Designing a minibinder against the methyltransferase RsmD

The target is 16S rRNA (guanine(966)-N(2))-methyltransferase RsmD from Chloroflexota.

Target sequence: MSDIRIVAGEFRGRRIAVPETGTRPLADRMRQSLFAVLEPRLLGARVIDLCAGSGAAGIEALSRGAAHATLVERAPRAAAVIRSNIAQLGLDERAAVVSADALRTLETLGARGELFDLIILDPPYDDAVLRAALLERLAGPDSVVAPRGLVVATGRRGGGADGQEGAGALRLVRELVFGESVIELRERRVEES

Starting binder sequence: MSKLSELVERLREELGDPSDVLREIAKRVKNPYLKERLEYIAEKGLPKGFKYEDLKRVVEFDE

Modelled complex:
């Protein structure tokens, strides 16, 4: 079992376990760049990571001042790794691990009126179909995206993210490019009334 | 230590109420996303687990 390092904040330098599945967490440089951009939005944020893997992105957010992170992971062994990482860091009161499908989790949380300020969408194996389905749900009715909430979606350069019609309520505000990888930051539009 | 981080400590002692501290800090923040975030927290209430150390760290990067 490999590990990765928390880059900054309360747990800077601490290492967490990474599941041996085929999914790989964002590289240290990518996480550092992403979270530098996210920094102004993290204080007190409610975070959800829909395909959490090791929990690295949510834990990084917590390390930098997020209030709470919901870490969704369908694979039971990966969810167990996330729970172990949370326990080792003493984060049991600031993190929830949901061992379930991401789309079903969005349905359940949306029906309850749950809202998040930061939504991380890093599907395993660069699954474009799953990414599109999740974005559609996040842009639609009963969305868990709070007003002015930010959706962080990973993908490949030239993927469908640039022309995504289902993201009408989620305006692209920033794009970070790392070789063939891209991270899109989309903000929920605030309706004027 | 930034000027804003030092101001957080001073206002913490002077004002007492964290929401008042957040409102005053928000007036001086340059980054529009951070300003909006602080105003939101001040208006809607402190999040669970709020720590002044997190606020001080975040404002150090507003220069």
């Amino acid at each position: 079992m490999s590990d990765i390092r928390i880059v900054a904040g309360e747990f800077r330098g601490r290492r967490i376990a990474v599941p041996e599945t085929g999914t790989r967490p964002l590289a240290d440089r990518m996480r550092q760049s992403l979270f530098a951009v996210l920094e102004p939005r993290l204080l007190g944020a409610r975070v959800i990571d829909l395909c959490a893997g090791s929990g690295a992105a949510g834990i990084e957010a917590l390390s930098r001042g997020a209030a709470h992170a919901t870490l969704v992971e369908r694979a039971p062994r990966a969810a167990a790794v996330i729970r172990s990482n949370i326990a080792q860091l003493g984060l049991d009161e600031r993190a929830a691990v949901v061992s379930a499908d991401a789309l079903r989790t969005l349905e359940t949380l949306g029906a309850r009126g749950e809202l998040f300020d930061l939504i991380i969408l890093d599907p395993p194996y660069d699954d474009a179909v799953l990414r599109a389905a999740l974005l559609e749900r996040l842009a639609g009715p009963d969305s868990v995206v709070a007003p002015r909430g930010l959706v962080v979606a990973t993908g490949r350069r030239g993927g469908g993210a640039d022309g995504q019609e289902g993201a009408g309520a989620l305006r692209l505000v920033r794009e970070l490019v790392f070789g063939e990888s891209v991270i899109e930051l989309r903000e929920r539009r605030v309706e004027e009334s | 230590m930034s000027k804003l981080s030092e101001l957080v400590e001073r206002l913490r002692e002077e004002l007492g109420d964290p929401s008042d501290v957040l409102r005053e800090i928000a007036k001086r923040v340059k980054n529009p996303y951070l300003k909006e975030r602080l105003e939101y927290i001040a208006e809607k209430g402190l999040p669970k687990g709020f720590k002044y150390e997190d606020l001080k760290r975040v404002v150090e990067f507003d220069e």

All structures here are computer models, and the effects on binding are predicted from them rather than measured.

1. What does Lys48→Phe + Leu55→Ile in the binder do to complex formation? It is predicted to be disfavoured relative to the starting design. A charged loop residue becomes aromatic, and a helix 4 leucine becomes its beta-branched isomer. Neither design can be placed reliably on the target, so contacts cannot explain the difference.

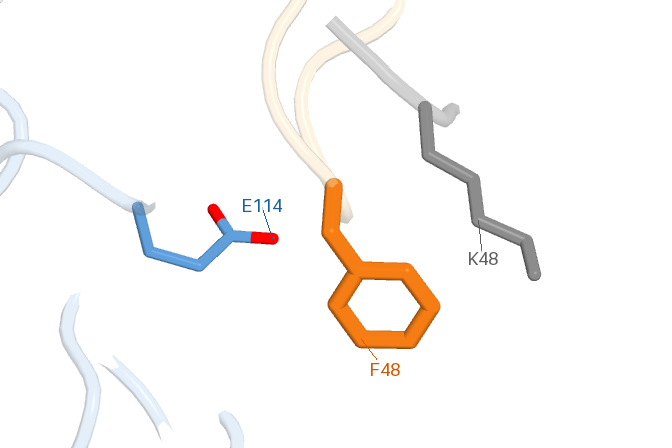
Lys48→Phe near target Glu114, with the old binder laid onto the new pose, the old side chain in gray, the new in orange and the target in blue. In every panel, a dashed line is a polar contact in that particular model; some don't hold up in repeat predictions, and the text doesn't count them.

2. What is Tyr40→Trp + Arg57→Thr likely to do to binding? Diminish it, according to the prediction. Helix 3 gains a larger ring, while helix 4 trades a long, positive side chain for a short, polar one. The binder's position remains uncertain, and neither change is kept.

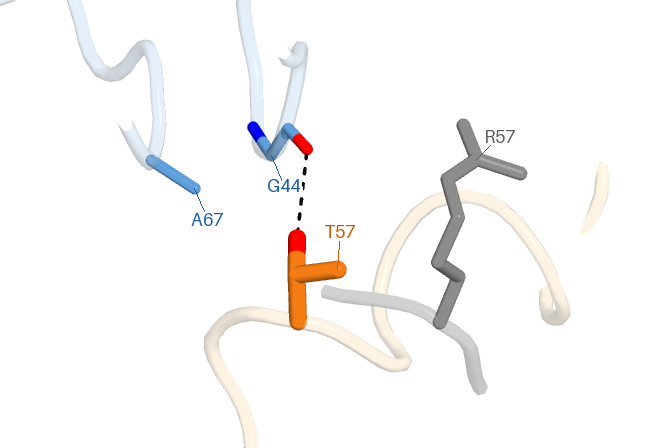
Arg57→Thr near target Gly44 and Ala67, with the old binder laid onto the new pose.

3. Is Tyr33→Glu + Lys51→Ser likely to harm binding? Yes, harm is predicted. Adding an acid to helix 3 and removing a loop lysine both make the binder more negative. With no dependable model of the complex, the effects of the two changes cannot be separated.

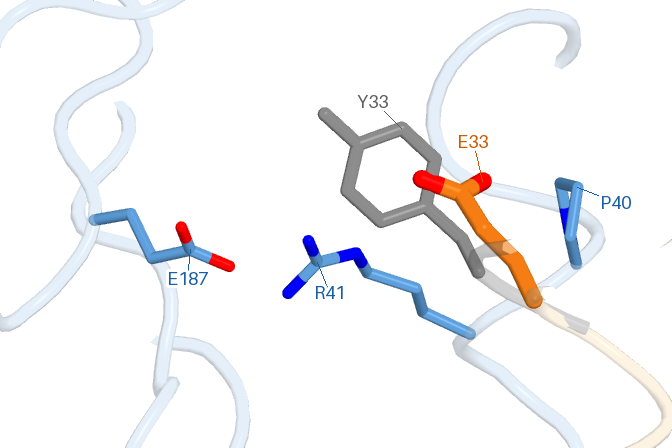
Tyr33→Glu with target Pro40, Arg41 and Glu187.

4. How would Lys51→Thr + Asp54→Leu alter the binder's engagement with the target? It weakens the modelled engagement. The loop loses a positive charge, and an acid in helix 4 becomes hydrophobic. No convincing binding arrangement emerges, and the starting design remains the best design so far.

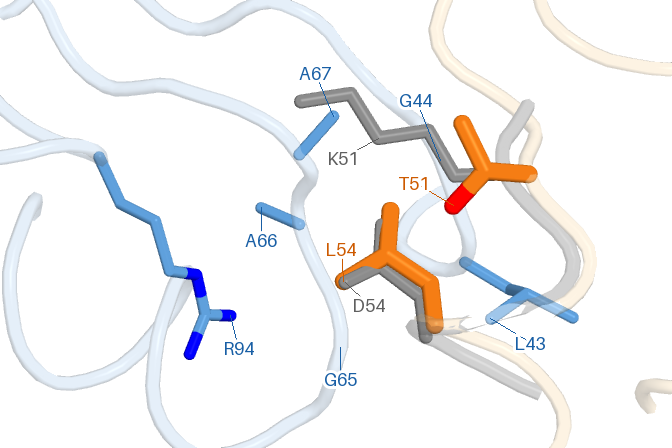
Lys51→Thr + Asp54→Leu near target Leu43, Gly65 and Arg94, with the old binder laid onto the new pose.

5. Would one expect the Leu34→Trp + Pro47→Ser candidate to bind less well than the best design so far? Yes, weaker binding is expected. Tryptophan adds bulk to helix 3, and serine frees a loop that proline constrains. Either might disturb the binder's shape, but there are no trustworthy contacts to consult.

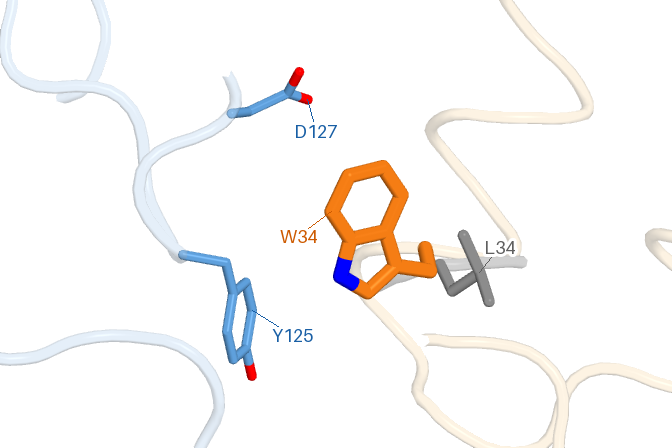
Leu34→Trp near target Tyr125 and Asp127, with the old binder laid onto the new pose.

6. Is binding preserved with Leu38→Ile? No, predicted binding is reduced. This helix 3 side chain keeps its size and hydrophobicity but branches closer to the backbone, which helices generally tolerate less well. That is only a possible cause, since the binder's placement is still unresolved.

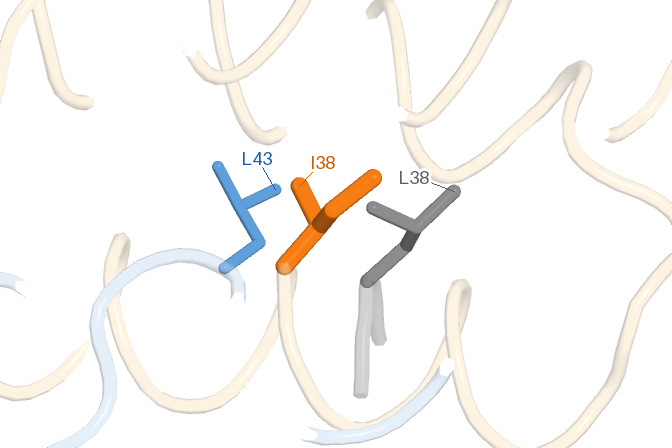
Leu38→Ile with target Leu43.

7. How does complex formation respond to Tyr33→Leu + Arg57→Asp? It is predicted to be disfavoured. Helix 3 loses an aromatic ring, and a charge in helix 4 is reversed. The complex is again too uncertain to interpret, so the starting design stays.

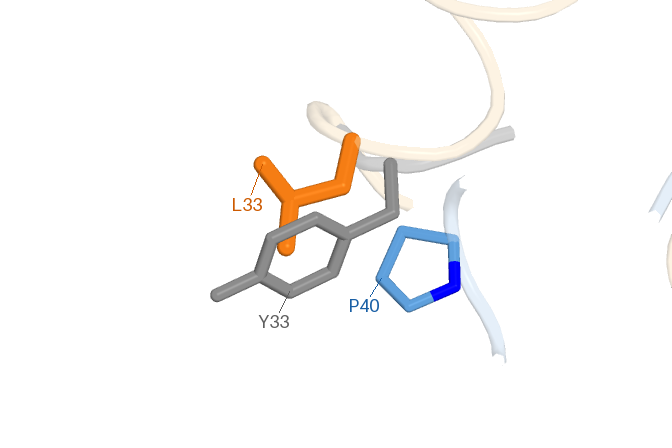
Tyr33→Leu near target Pro40, with the old binder laid onto the new pose.

8. What is Tyr33→Glu + Ile41→Leu likely to do to binding? It is predicted to enhance it, and both helix 3 changes are carried forward. The binder now has a well-defined position. Its Glu33 rests against target Pro40 and forms a salt bridge with target Arg41, while its Leu41 makes hydrophobic contact with target Leu43. Glu33 also appears in candidate 3, so its benefit, if any, depends on what accompanies it, and neither change can take sole credit.

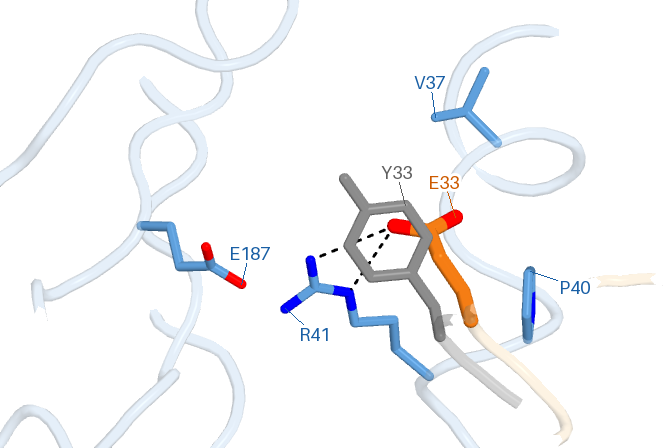
Tyr33→Glu with target Val37, Pro40, Arg41 and Glu187.

9. Is Ser19→Ala + Val58→Thr likely to harm binding? No, a benefit is predicted, and both are kept. Binder position 19, in helix 2, has no lasting target contact before or after. In helix 4, Val58 grazes target Glu39 and Arg64, and Thr58 grazes these and target Leu43. A hydroxyl may suit those charged neighbours, or alanine may steady its helix, but such light contacts do not settle the matter.

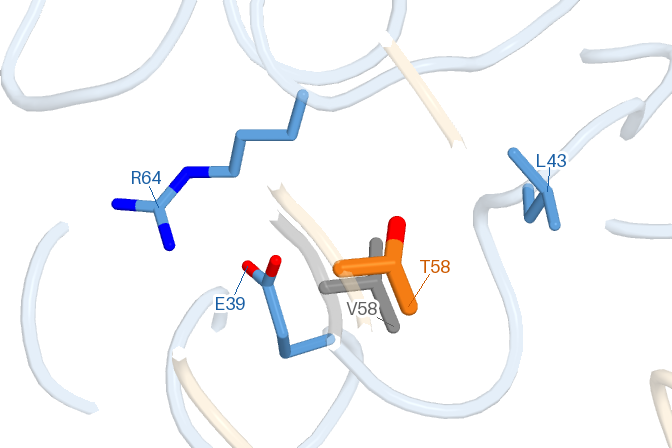
Val58→Thr with target Glu39, Leu43 and Arg64.

10. How would Glu9→Arg affect engagement with the target? The computed engagement weakens, so the binder keeps Glu9. Neither side chain at this helix 1 position consistently reaches the target, leaving the result unexplained by contacts. The reversal might act through the binder's own fold or overall charge.

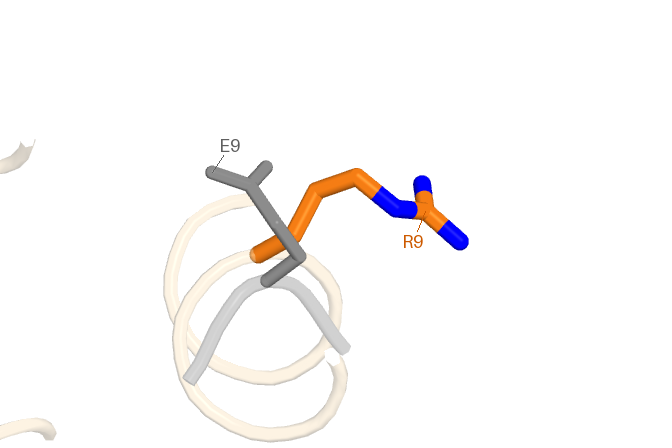
Glu9→Arg, with no target residue close enough to be drawn.

11. Would one expect the Lys51→Ser candidate to bind less well than the best design so far? Yes, much weaker binding is expected, and Lys51 stays. This binder loop lysine forms a salt bridge with target Glu10, despite lying near the similarly charged target Arg94. Short, neutral serine maintains no target contact. Losing the bridge is the likely cost, and the same change may have burdened candidate 3.

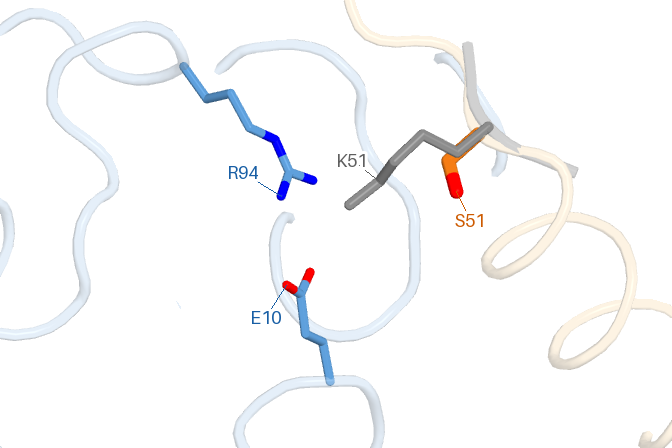
Lys51→Ser with target Glu10 and Arg94.

12. Is binding preserved with Ser5→Glu + Leu55→Ala? No, predicted binding is greatly reduced, and the pair is dropped. Binder position 5, in helix 1, has no persistent target contact in either form, while Ala55 in helix 4 still meets target Leu43, as Leu55 does. Elsewhere, binder Asn31 and Leu34 lose contact with target Pro40. That suggests a shift in how the binder sits, without showing which change causes it.

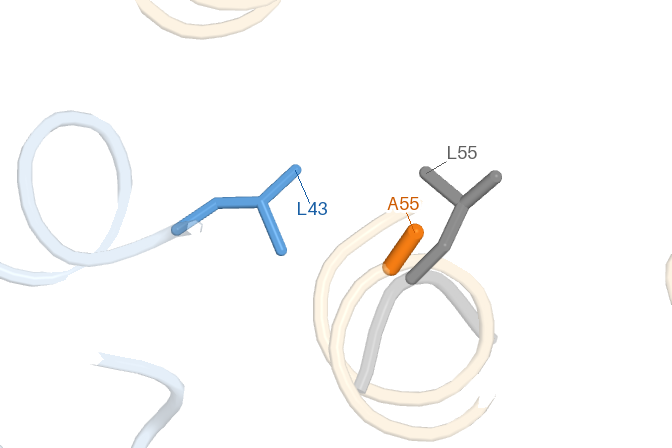
Leu55→Ala with target Leu43.

13. What does Lys51→Arg + Tyr52→Trp do to complex formation? It is predicted to be favoured, and both changes are adopted. Binder Arg51 retains the salt bridge to target Glu10 and now lies against target Arg94, as flat guanidinium groups can despite their shared charge. Binder Asp54 gains a salt bridge to that same arginine, perhaps offsetting the repulsion, while binder Glu33 loses its bridge to target Arg41. Position 52, in helix 4, has no regular target contact with either ring, though an indirect contribution remains possible.

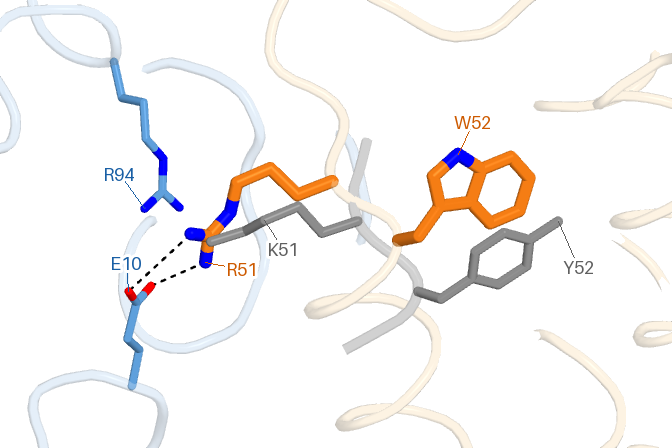
Lys51→Arg + Tyr52→Trp with target Glu10 and Arg94.

14. What is Gly49→Ile + Phe50→Asn likely to do to binding? It is predicted to diminish it sharply, so both loop changes are discarded. Binder Gly49 only brushes target Ala67, whereas Ile49 reaches target Leu43. Meanwhile, Phe50's contact with that leucine gives way to Asn50's faint contact with target Ala67 and Arg94. Binder Pro47 leaves target Gly44, binder Arg51 moves from target Arg94 to lean on Glu10, and binder Arg37 picks up target Ala45. The new contacts apparently cannot make up for losing a flexible glycine, an aromatic ring, or both.

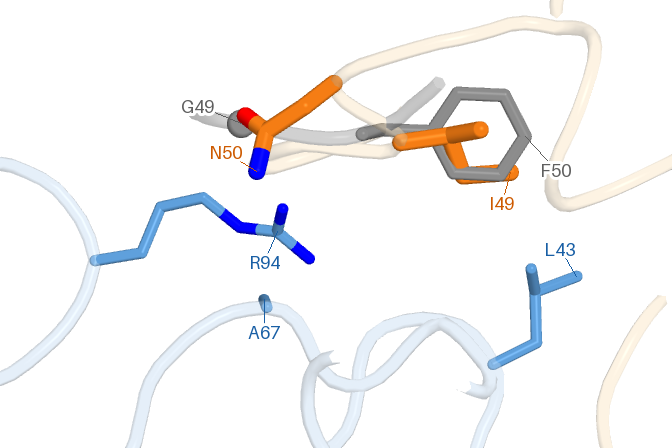
Gly49→Ile + Phe50→Asn near target Leu43, Ala67 and Arg94, with the old binder laid onto the new pose.

15. Is Arg37→Asp likely to harm binding? Yes, severe harm is predicted, and the change is rejected. From helix 3, binder Arg37 lies along target Arg41, hydrogen-bonds to the backbone of target Leu43 and Gly44, and forms a salt bridge with target Asp117. With aspartate, the binder no longer has a reliable placement. A short acid presumably cannot reach as far or donate those hydrogen bonds, and it would repel Asp117.

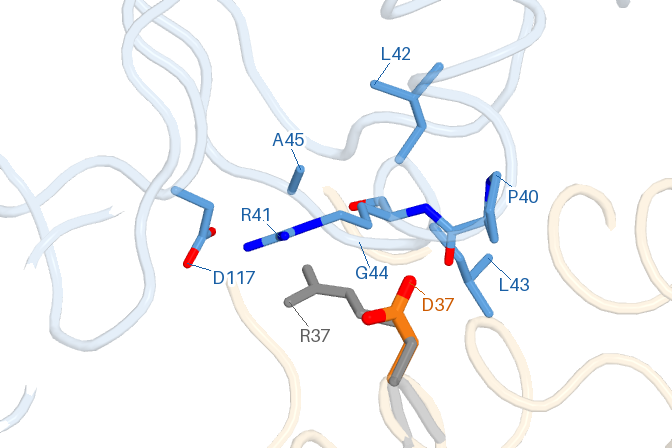
Arg37→Asp near target Arg41, Leu43, Gly44 and Asp117, with the candidate laid onto the earlier design's pose.

16. How would Leu55→Ala alone affect engagement with the target? It strengthens the predicted engagement and is carried forward. Both side chains touch target Leu43, so the contacts do not explain the gain, though a smaller, helix-friendly residue may allow a closer fit. This casts suspicion on Ser5→Glu in candidate 12. However, the binder has since gained Arg51 and Trp52, which could also alter how alanine is tolerated.

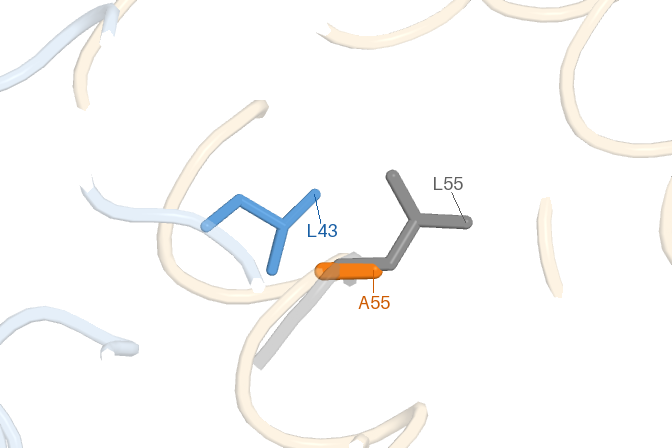
Leu55→Ala beside target Leu43.

17. Would one expect the Arg37→Pro candidate to bind less well than the best design so far? Yes, far weaker binding is expected, and Arg37 stays. Its links to target Arg41, Leu43, Gly44 and Asp117 vanish, and the binder sits differently, with Pro37 against target Leu103 and Leu130. Proline may distort helix 3, but the similar outcome with aspartate points to the lost arginine interactions as a shared cause.

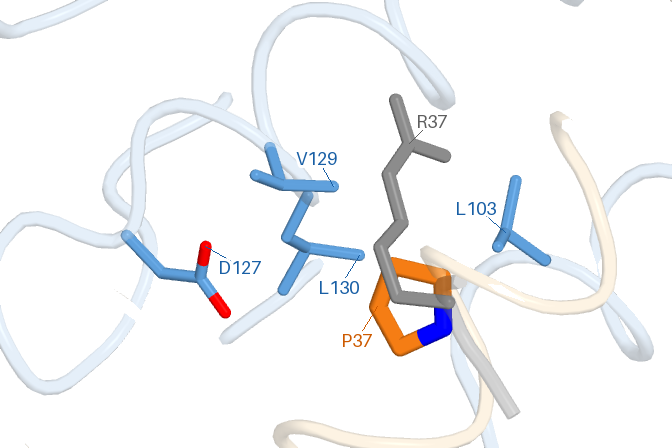
Arg37→Pro near target Leu103 and Leu130, with the old binder laid onto the new pose.

The best design overall is candidate 16, which carries Ser19→Ala + Tyr33→Glu + Ile41→Leu + Lys51→Arg + Tyr52→Trp + Leu55→Ala + Val58→Thr. It is predicted to bind far better than the starting design, and its interface is modelled with confidence.

Final binder sequence: MSKLSELVERLREELGDPADVLREIAKRVKNPELKERLEYLAEKGLPKGFRWEDAKRTVEFDE

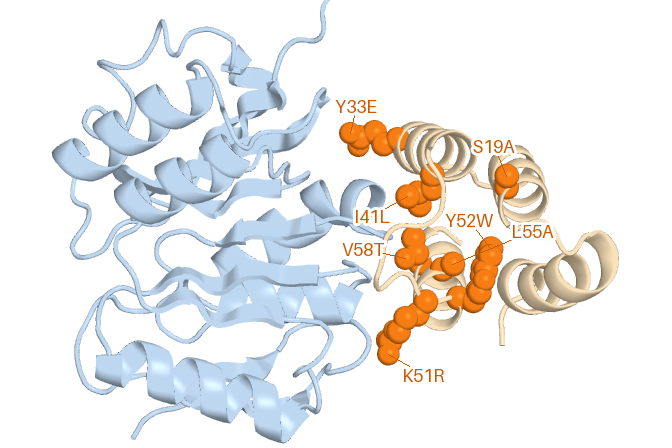
The whole final complex, with the target in pale blue, the binder in pale orange and the side chains that differ from the start as orange spheres.

Against this target, the predictions most clearly favour long, positive side chains at binder positions 37 and 51. Arg37 reaches both the backbone of the target's Leu43–Gly44 loop and target Asp117. At position 51, lysine or arginine pairs with target Glu10, and the design with Arg51 and Trp52 together does better, with binder Asp54 bridging to target Arg94.

The predictions also favour hydrophobic cover for target Leu43, supplied by binder Leu41, Phe50 and Ala55. More bulk need not help, since alanine outperforms leucine at position 55 in the final setting. Around this centre, binder Asn31 and Glu33 meet target Pro40, binder Pro47 meets target Gly44 and Ala67, binder Arg57 meets target Gly9 and Glu10, and binder Phe61 meets target Glu39, although no candidate isolates their contributions.

The changes most strongly disfavoured in the predictions are aspartate or proline at binder position 37, serine at 51, Gly49→Ile + Phe50→Asn, and Ser5→Glu when paired with Leu55→Ala.